A glutamate stood out at one end of the site, on a short loop joining a strand to a helix. The target was a DUF2188 domain-containing protein from Microvirga, and the binder was an antibody Fv. All structures and binding outcomes described here were predicted by computation, and none came from an experiment.

Target sequence: MSEQDLYVIRASGEGWAVHLGEETLGRFGERPQAIEAAVVVAEASARQGKAAGVVLEEGDDQVPIWDAGRDAYSDLS

Starting Fv: VH: QVQLVQSGAEVKKPGASVKVSCKAFGYTFTSHYMHWVRQAPGQGLEWVGWIYPGSGYTNYAQKFQGRVTMTRDTSISTAYMELSRLRSDDTAVYYCARLAFGRYVPLIWGQGTMVTVSS VL: DIQMTQSPSSVSASVGDRVTIACRASESQIILLNWYQQRPGKAPQLLIYAASALASGVPSRFSGSGSGTDFTLTINSLQPEDFATYYCQQGGSTEYTFGGGTKLEIK

Modelled complex:
């Protein structure tokens, strides 16, 4: 199976949580904080050669925030 | 180039307040958390809090709640940390820092501001 | 808040040695575990982010591992410039917390 990491940001109580599959990776008080954290770990996944993305969960929808094929930046000279 | 430039060293008496500034260069100031971290002489790093300059929202370590105020002026891309009711054990180097990245923009720390509290 | 316990507090080693530094969190779900190097009189510099990702420009002799509550920084084949203080740091909760530091000294 190919490795793919989809990080999902969900509202959780009065804050936000970052998930990978069924695992809760961290909880944050502010949405920009959760987005920042999710992008950092997605960048780390992409550096390992995995397909990676970040989505924000809004009700039944998943809003794309970051994608390795589009948004990952490498300082390759 | 991304850079954080802090105000100069301060010498204060116990009971006074100090306000340290941190001017940001080379990135969108309003879109990234600004953290404040201090280090007493010979001691480890201690997180003081963050401000999100876009909203002005803040979060302070419990130890500093009620004594610290973080603000910003978005027109000059500058964050501020004010610590009141100073004590001798507040003597430290105070850093502003980005503790997260943008599009491979590195984490960066300001040069530090020495605050000395002595009678 | 999350407490970060770092060990050892100091270590003596020689150029060419392998050194391992441990960091233990009081709670799991640490998403942003960073490692910093600090030389005397200088601001800290990022080495490792997300527990194991090497920061840009950091030599490959540095590596990070761990998950849950237990994290490790390893330096293979120490160089003279590696003698410094090392800190772990978490940012996956409402507060950010640093470990107490590990001073790496020349033997």
């Amino acid at each position: 199976m190919s490795e793919q990491d989809l990080y999902v940001i969900r509202a959780s109580g009065e804050g936000w949580a970052v998930h990978l599959g069924e695992e809760t990776l961290g909880r944050f008080g502010e949405r920009p904080q959760a987005i920042e954290a999710a992008v950092v770990v997605a960048e780390a996944s992409a550096r390992q050669g995995k397909a990676a993305g970040v989505v924000l969960e809004e009700g039944d929808d998943q809003v794309p925030i970051w994608d390795a094929g589009r948004d990952a930046y490498s300082d390759l000279s | 180039q991304v850079q954080l430039v802090q105000s100069g060293a301060e010498v204060k008496k116990p009971g006074a307040s100090v306000k340290v500034s941190c001017k940001a260069f080379g990135y969108t100031f309003t879109s990234h958390y600004m953290h404040w971290v201090r280090q007493a002489p010979g001691q480890g790093l201690e997180w003081v809090g963050w401000i999100y300059p876009g909203s002005g929202y803040t979060n302070y370590a419990q130890k500093f709640q009620g004594r610290v105020t973080m603000t910003r002026d978005t027109s000059i891309s500058t964050a501020y940390m004010e610590l009141s009711r100073l004590r001798s054990d507040d003597t430290a180097v105070y850093y502003c820092a980005r503790l997260a990245f943008g599009r491979y923009v590195p984490l960066i720390w300001g040069q530090g501001t020495m605050v000395t509290v002595s009678s | 808040d999350i407490q970060m316990t770092q060990s050892p507090s100091s270590v003596s080693a020689s150029v060419g040695d392998r050194v391992t530094i441990a960091c233990r969190a009081s709670e799991s779900q640490i998403i942003l575990l960073n490692w910093y190097q600090q030389r005397p009189g200088k601001a800290p510099q990022l080495l490792i982010y997300a527990a194991s990702a090497l920061a840009s420009g950091v030599p490959s002799r540095f590596s990070g591992s761990g998950s849950g509550t237990d994290f490790t920084l390893t330096i293979n084949s120490l160089q003279p410039e590696d003698f410094a203080t090392y800190y772990c740091q978490q940012g996956g909760s409402t507060e950010y917390t640093f470990g107490g530091g590990t001073k790496l000294e020349i033997k």

Binder residues carry H: or L: for the heavy or light chain, target residues have no prefix, and numbering is sequential along each chain.

In the starting model, H:W50 lay against that glutamate, E30, while H:Y33 and H:Y52 gathered around P32 at the beginning of the helix. CDR-H3 followed the helix past E36 and E43. CDR-L1 covered a hydrophobic patch between strand and helix, including L25, F28, A37 and V41, and L:Y49 and the backbone of L:L54 hydrogen-bonded to R47. Each mutant was made from, and compared with, the best design up to that point, called the parent.

L:I31V was predicted to bind worse than the parent. In CDR-L1, the isoleucine had spanned V18, L25, G26, F28, A37 and V41. Valine is one carbon shorter and may have filled this patch less well, but the mutant could not be placed reliably on the target, so its contacts were unknown. The isoleucine stayed.

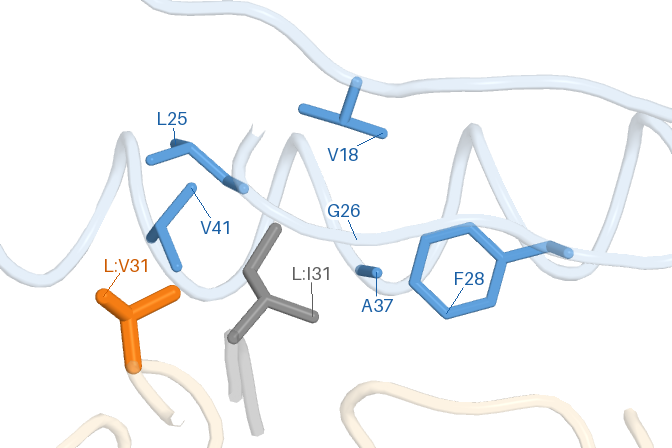
L:I31V beside V18, L25, G26, F28, A37 and V41, with the old side chain in gray, the new one in orange and target residues in blue. Dashes in these pictures mark polar contacts in a single prediction; the description keeps to bonds found in a majority of the models.

H:A100K underperformed in silico and was dropped. This CDR-H3 alanine had rested against E36 on the helix. A lysine beside a glutamate might look attractive, but the model gave no trustworthy arrangement of the complex. Possibly there was room for a methyl group and too little for a long, charged side chain.

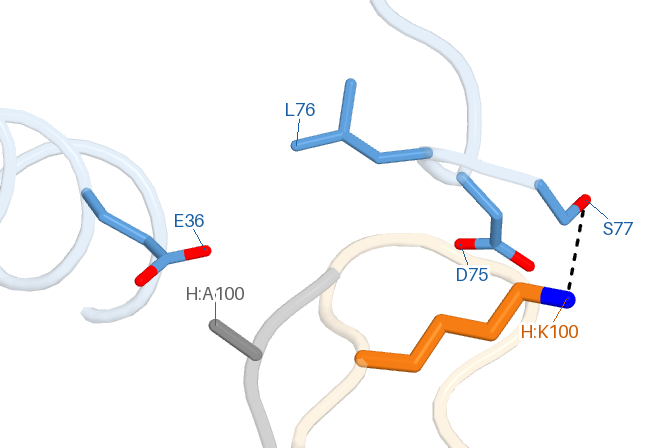
H:A100K with target residues E36, D75, L76 and S77.

With L:Y96Q, predicted binding was weaker. The CDR-L3 tyrosine had only grazed Q33, and the mutant's binding geometry was uncertain. So light a contact did not explain the result, although a ring here could help support the junction of the two variable domains. The parent was retained.

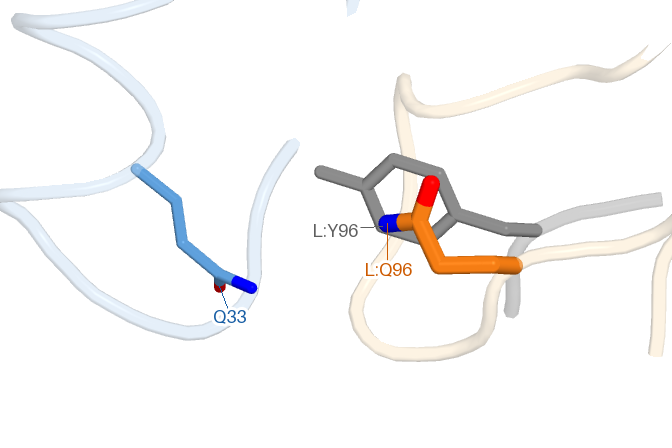
L:Y96Q near target residue Q33.

H:Y57S was predicted to stabilize the complex and became the new parent. The CDR-H2 tyrosine had made only glancing contact with E30, whereas serine hydrogen-bonded to it, and H:Y33 gained a hydrogen bond to the same glutamate. The short side chain probably put a hydroxyl at a suitable distance from the carboxylate, something the long aromatic one had not managed.

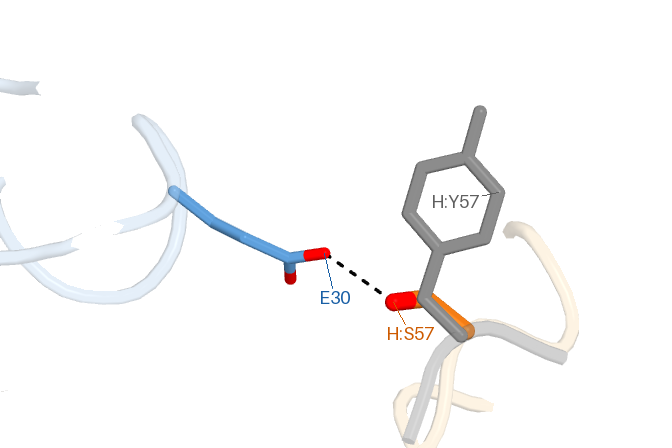
H:Y57S beside target residue E30.

H:F101Y outperformed the parent in silico and was carried forward. In CDR-H3, phenylalanine had leaned on E43, while tyrosine just brushed V40 and R47. Elsewhere, L:Q29 recovered a contact with T24 seen in the starting model. A more polar ring may have suited this charged stretch of helix, but the contacts gave no clear explanation.

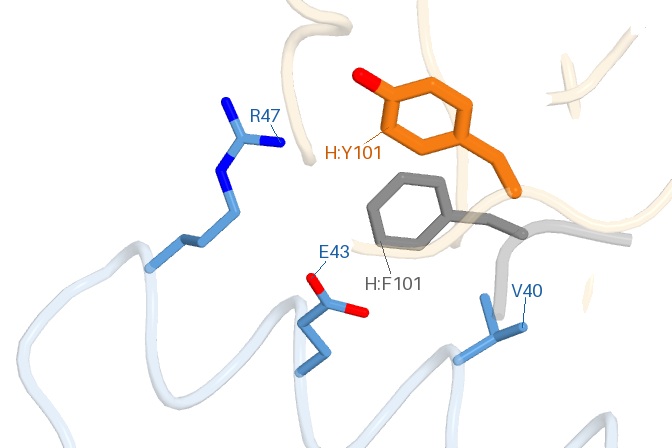
H:F101Y with target residues V40, E43 and R47.

L:Y49E was computed to be unfavorable. The framework tyrosine had lain against V40 and hydrogen-bonded to R47. Glutamate kept the V40 contact but lost the hydrogen bond, and formed no salt bridge in exchange. Tyrosine's reach and rigidity apparently counted for more than a complementary charge, and it was kept.

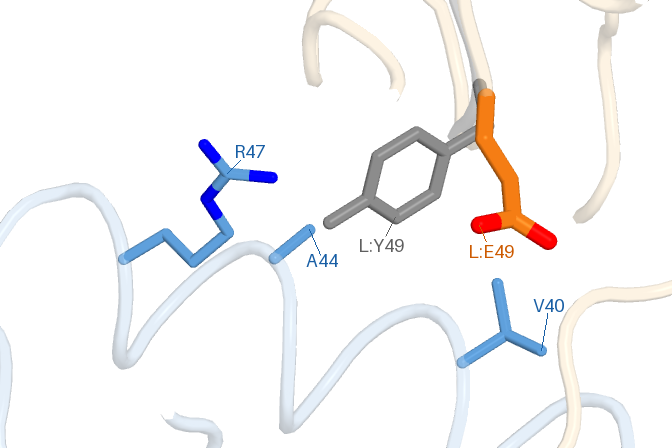
L:Y49E with target residues V40, A44 and R47.

H:Y33S + H:R103Y was predicted to bind far worse and was discarded. In CDR-H1, H:Y33 had covered P32 and Q33 while hydrogen-bonding to E30 and the Q33 backbone; serine offered only a hydrogen bond to Q33. In CDR-H3, the new tyrosine scarcely reached E43, where arginine had packed. The H:W50 contact with E30 and a hydrogen bond from the L:S93 backbone to Q33 also disappeared. New contacts, from H:H32 to E36 and from H:Y52 and H:S55 to E30, did not compensate. Losing the H:Y33 ring seemed the likelier cause, though neither substitution was tested alone.

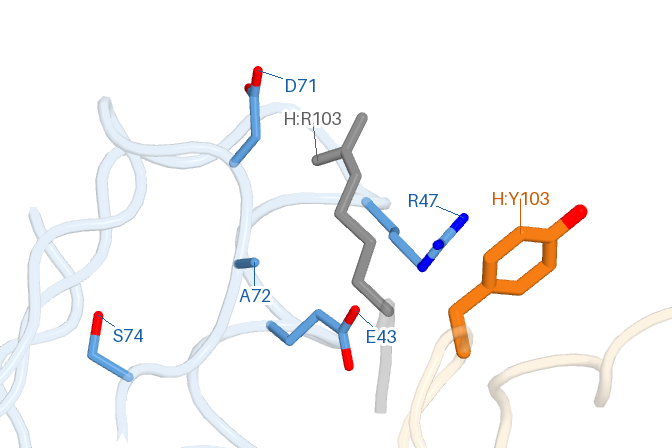
H:R103Y with target residues E43, R47, D71, A72 and S74.

H:Y101K left predicted binding about the same. In place of tyrosine's faint contacts with V40 and R47, lysine formed a salt bridge with E43, but it also brought its positive charge close to R47. The L:S93 backbone bond to Q33 was lost too. Attraction and repulsion may have roughly cancelled, and the parent kept its tyrosine.

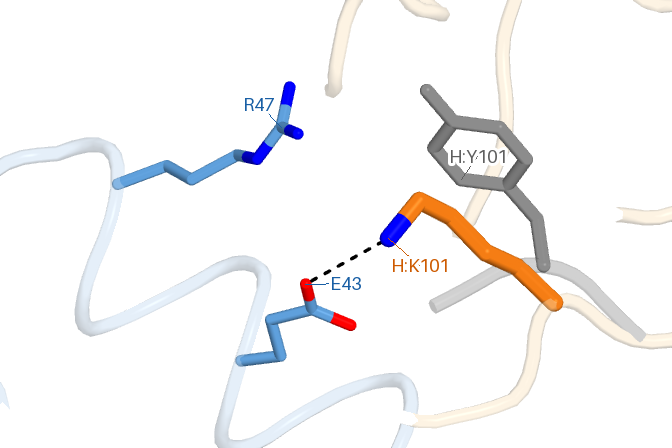
H:Y101K near target residues E43 and R47.

H:Y104R + L:G91D was predicted to destabilize the complex severely. H:Y104 in CDR-H3 had hydrogen-bonded to D75 in the parent, and L:G91 in CDR-L3 had lightly touched F28. No dependable model of the mutant complex emerged. Placing aspartate near the hydrophobic patch could have been costly, but its effect could not be separated from the arginine's. Neither was kept.

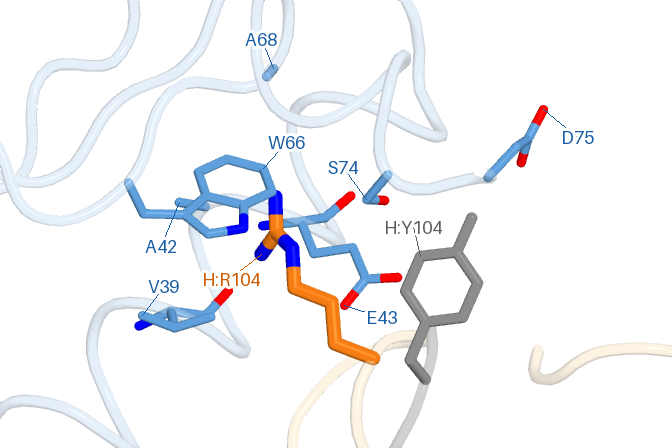
H:Y104R laid onto the parent's pose, with V39, A42, E43, W66, A68, S74 and D75.

H:G102A + H:R103N made little difference in silico, so the parent stood. The glycine had skimmed E43 and the arginine had packed against it; their replacements made only marginal contact with V40 and W66, respectively. The L:S93 bond to Q33 was again absent. This part of CDR-H3 appeared tolerant, and the arginine's packing dispensable.

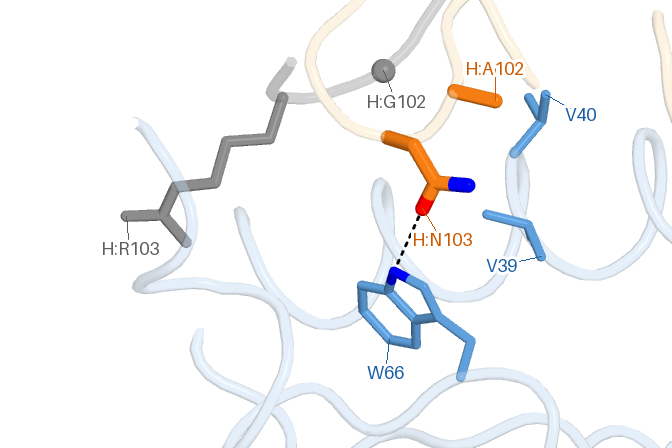
H:G102A + H:R103N, with the parent laid onto the new pose, near V39, V40 and W66.

For H:S57D, predicted binding was much weaker. Serine's hydrogen bond to E30 gave way to a carboxylate close to the glutamate's own, and the bonds from H:Y33 to E30 and from L:S93 to Q33 were lost. Charge repulsion was the natural reading. Taken with the earlier tyrosine, this suggested that the position called for a short hydrogen-bond donor, and serine remained.

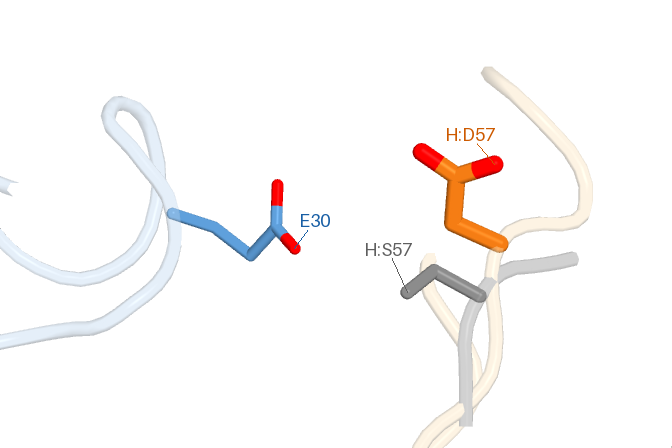
H:S57D beside target residue E30.

L:I30V + L:S56I was computed to be roughly neutral and was not adopted. Before and after, the CDR-L1 residue only skirted L25 and the CDR-L2 residue only skirted R47, although L:I31 picked up contact with G26. Both positions seemed too peripheral in this parent for these changes to matter.

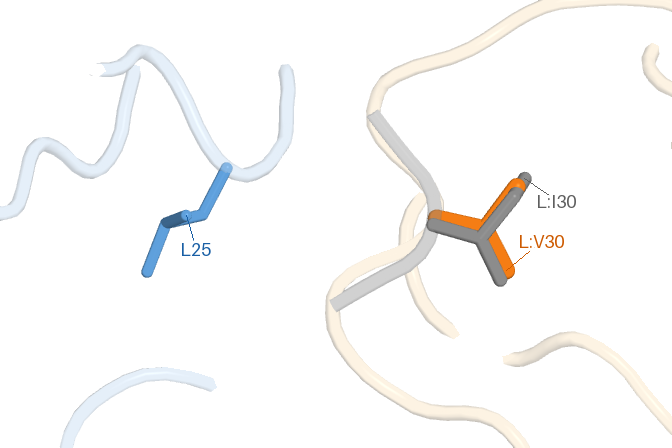
L:I30V near target residue L25.

L:G92W underperformed the parent in silico. The CDR-L3 glycine had sat lightly against G26, R27 and F28, while tryptophan spread across V18, L25, G26, F28 and A37. However, L:I31 lost its contacts with V18 and F28, and L:Q29 came away from T24. The indole seemed to compete for a surface that CDR-L1 already occupied. Glycine was retained.

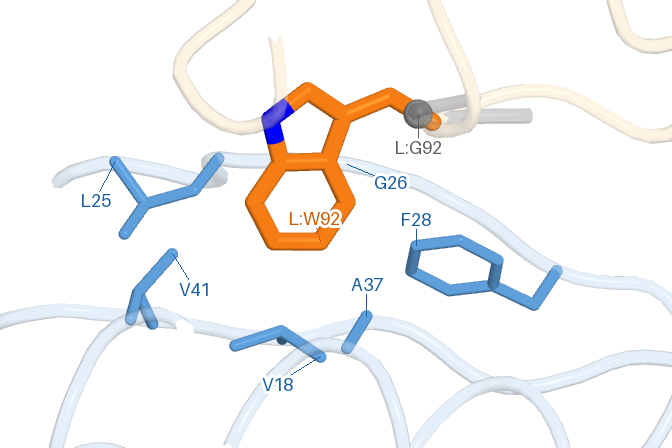
L:G92W with target residues V18, L25, G26, F28, A37 and V41.

H:Y104F + L:Y96H was predicted to bind worse and was set aside. Lacking the hydroxyl, phenylalanine lost the hydrogen bond to D75 and settled against A72, while H:T28 gained contact with D75. Histidine kept the slight contact of L:Y96 with Q33 but not that with E36. Either substitution could have been responsible, though the result echoed L:Y96Q.

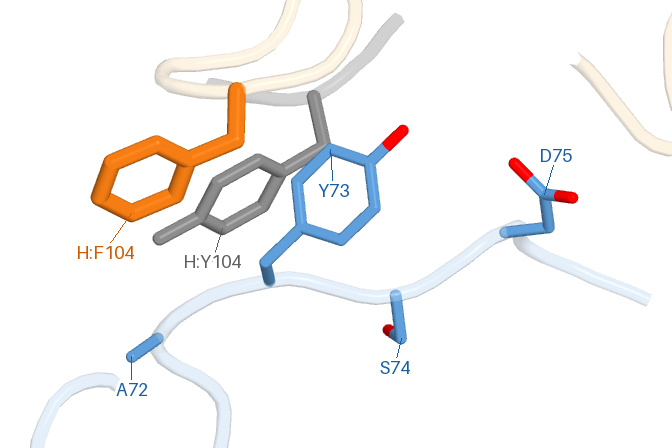
H:Y104F with target residues A72, Y73, S74 and D75.

H:Y33H + H:Y52H was computed to be strongly unfavorable. Both tyrosines had pressed against P32, and H:Y33 had also bonded to E30 and the Q33 backbone. The mutant's position on the target could not be established. Histidine is smaller and more polar, and probably could neither cover the proline as well nor match the hydroxyl's reach. The share of each substitution was unresolved, and both tyrosines stayed.

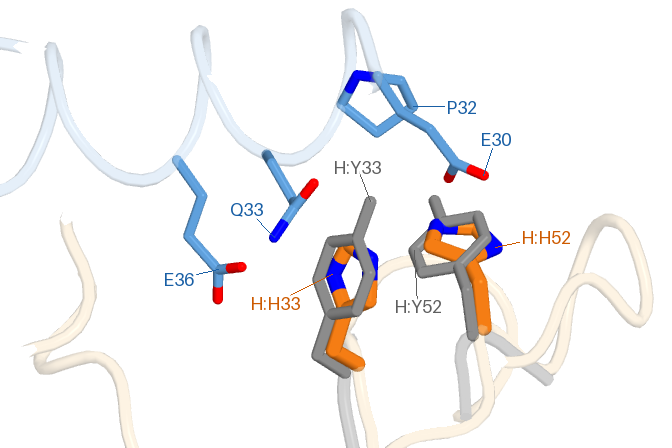
H:Y33H + H:Y52H with target residues E30, P32, Q33 and E36.

With H:Y104Q, predicted binding was essentially unchanged, and the parent was kept. Glutamine gave up the D75 hydrogen bond and found no persistent partner, while the L:Q29 contact with T24 and the L:S93 bond to Q33 also lapsed. The D75 bond therefore looked expendable. That cast some suspicion on L:G91D and L:Y96H in the earlier pairs, although arginine or phenylalanine here might have carried costs of their own.

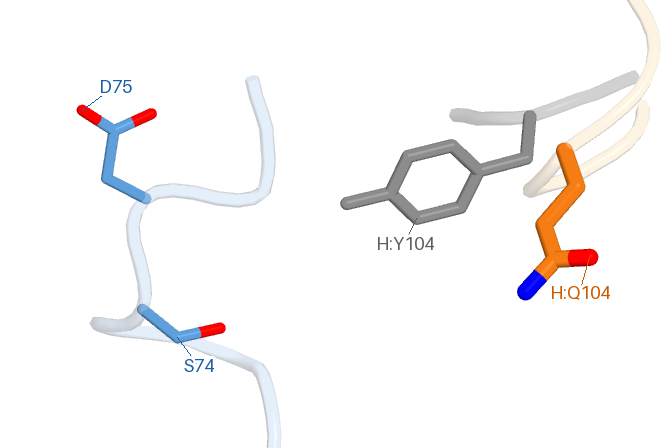
H:Y104Q near target residues S74 and D75.

H:G102N performed on a par with the parent in silico and was not carried forward. Glycine's slight contact with E43 went, and asparagine made no lasting contact with the target. Neighboring H:R103 gained a salt bridge with E43, but as with H:Y101K, an ion pair to this glutamate came with no net predicted benefit.

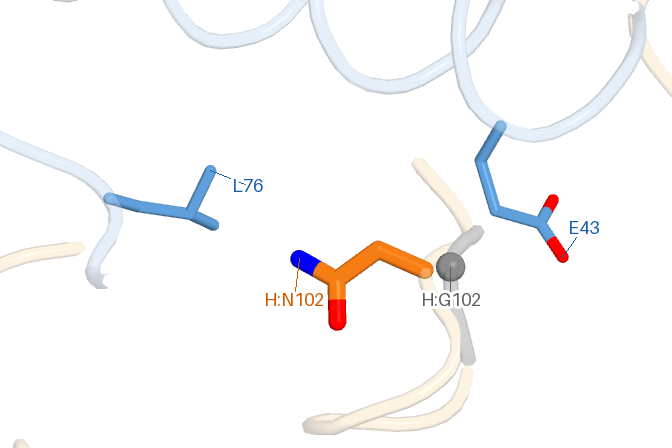
H:G102N with target residues E43 and L76.

L:I31L + L:G91Y was predicted to bind better, and both substitutions were kept. Isoleucine had contacted V18, L25, F28, A37 and V41, with a main-chain hydrogen bond to L25; leucine kept only the packing against L25. Where glycine had grazed F28, the new tyrosine lay against V40. Around them, L:I30 gained contacts with E23 and L25, and H:R103 formed a salt bridge with E43, while L:Q29 left T24, L:L32 left V40 and L:Y49 lost its bond to R47. The light chain seemed to have redistributed its coverage of the hydrophobic patch, and neither substitution could be credited alone.

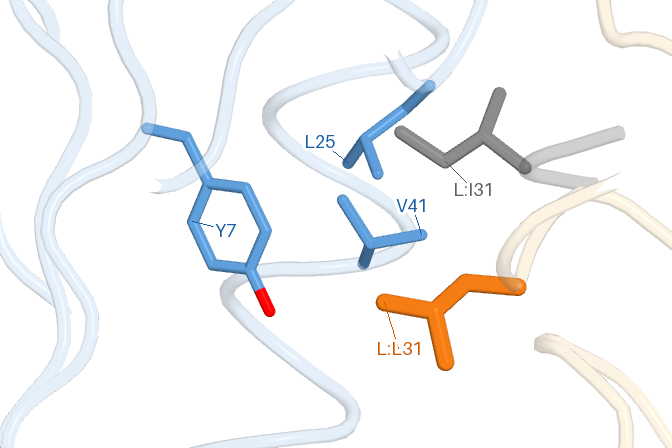
L:I31L, with the parent laid onto the new pose, near Y7, L25 and V41.

That mutant was the best design overall. It carried H:Y57S + H:F101Y + L:I31L + L:G91Y and was predicted to bind far better than the starting Fv, with a confidently modelled interface.

Final Fv: VH: QVQLVQSGAEVKKPGASVKVSCKAFGYTFTSHYMHWVRQAPGQGLEWVGWIYPGSGSTNYAQKFQGRVTMTRDTSISTAYMELSRLRSDDTAVYYCARLAYGRYVPLIWGQGTMVTVSS VL: DIQMTQSPSSVSASVGDRVTIACRASESQILLLNWYQQRPGKAPQLLIYAASALASGVPSRFSGSGSGTDFTLTINSLQPEDFATYYCQQYGSTEYTFGGGTKLEIK

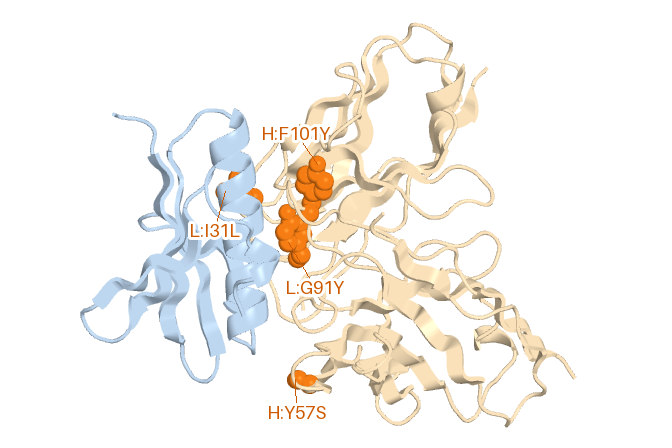
The whole final complex, with the target in pale blue, the binder in pale orange and side chains that differ from the start as orange spheres.

Around E30, P32 and Q33, the predictions favored aromatic rings and neutral hydrogen-bond donors. H:Y33, H:W50 and H:Y52 supplied the packing, and the hydroxyls of H:Y33 and the short H:S57 engaged the glutamate. Beside E36, the small H:A100 was preferred to lysine.

Between strand and helix, they favored hydrophobic coverage shared among neighbors: L:I30, L:L31 and L:L32 on L25, L:L32 also on A37 and V41, and L:Y91 on V40. L:G92 and L:T94 secured the strand through main-chain hydrogen bonds to R27, and L:Y96 was best left as tyrosine despite its sparse contacts. Farther along the helix, L:Y49 finished against A44 with a hydrogen bond to E43, and the L:L54 backbone held R47. CDR-H3 from H:Y101 to H:Y104 was more permissive, though tyrosine was preferred to phenylalanine at the first of those positions.

The predictions argued against an acid facing E30, shrinking the pair of tyrosines around P32, trimming L:I31 to valine, and adding bulk at L:G92 that displaced existing packing. No mutant that introduced a charged side chain improved predicted binding, even with an opposite charge nearby on the target.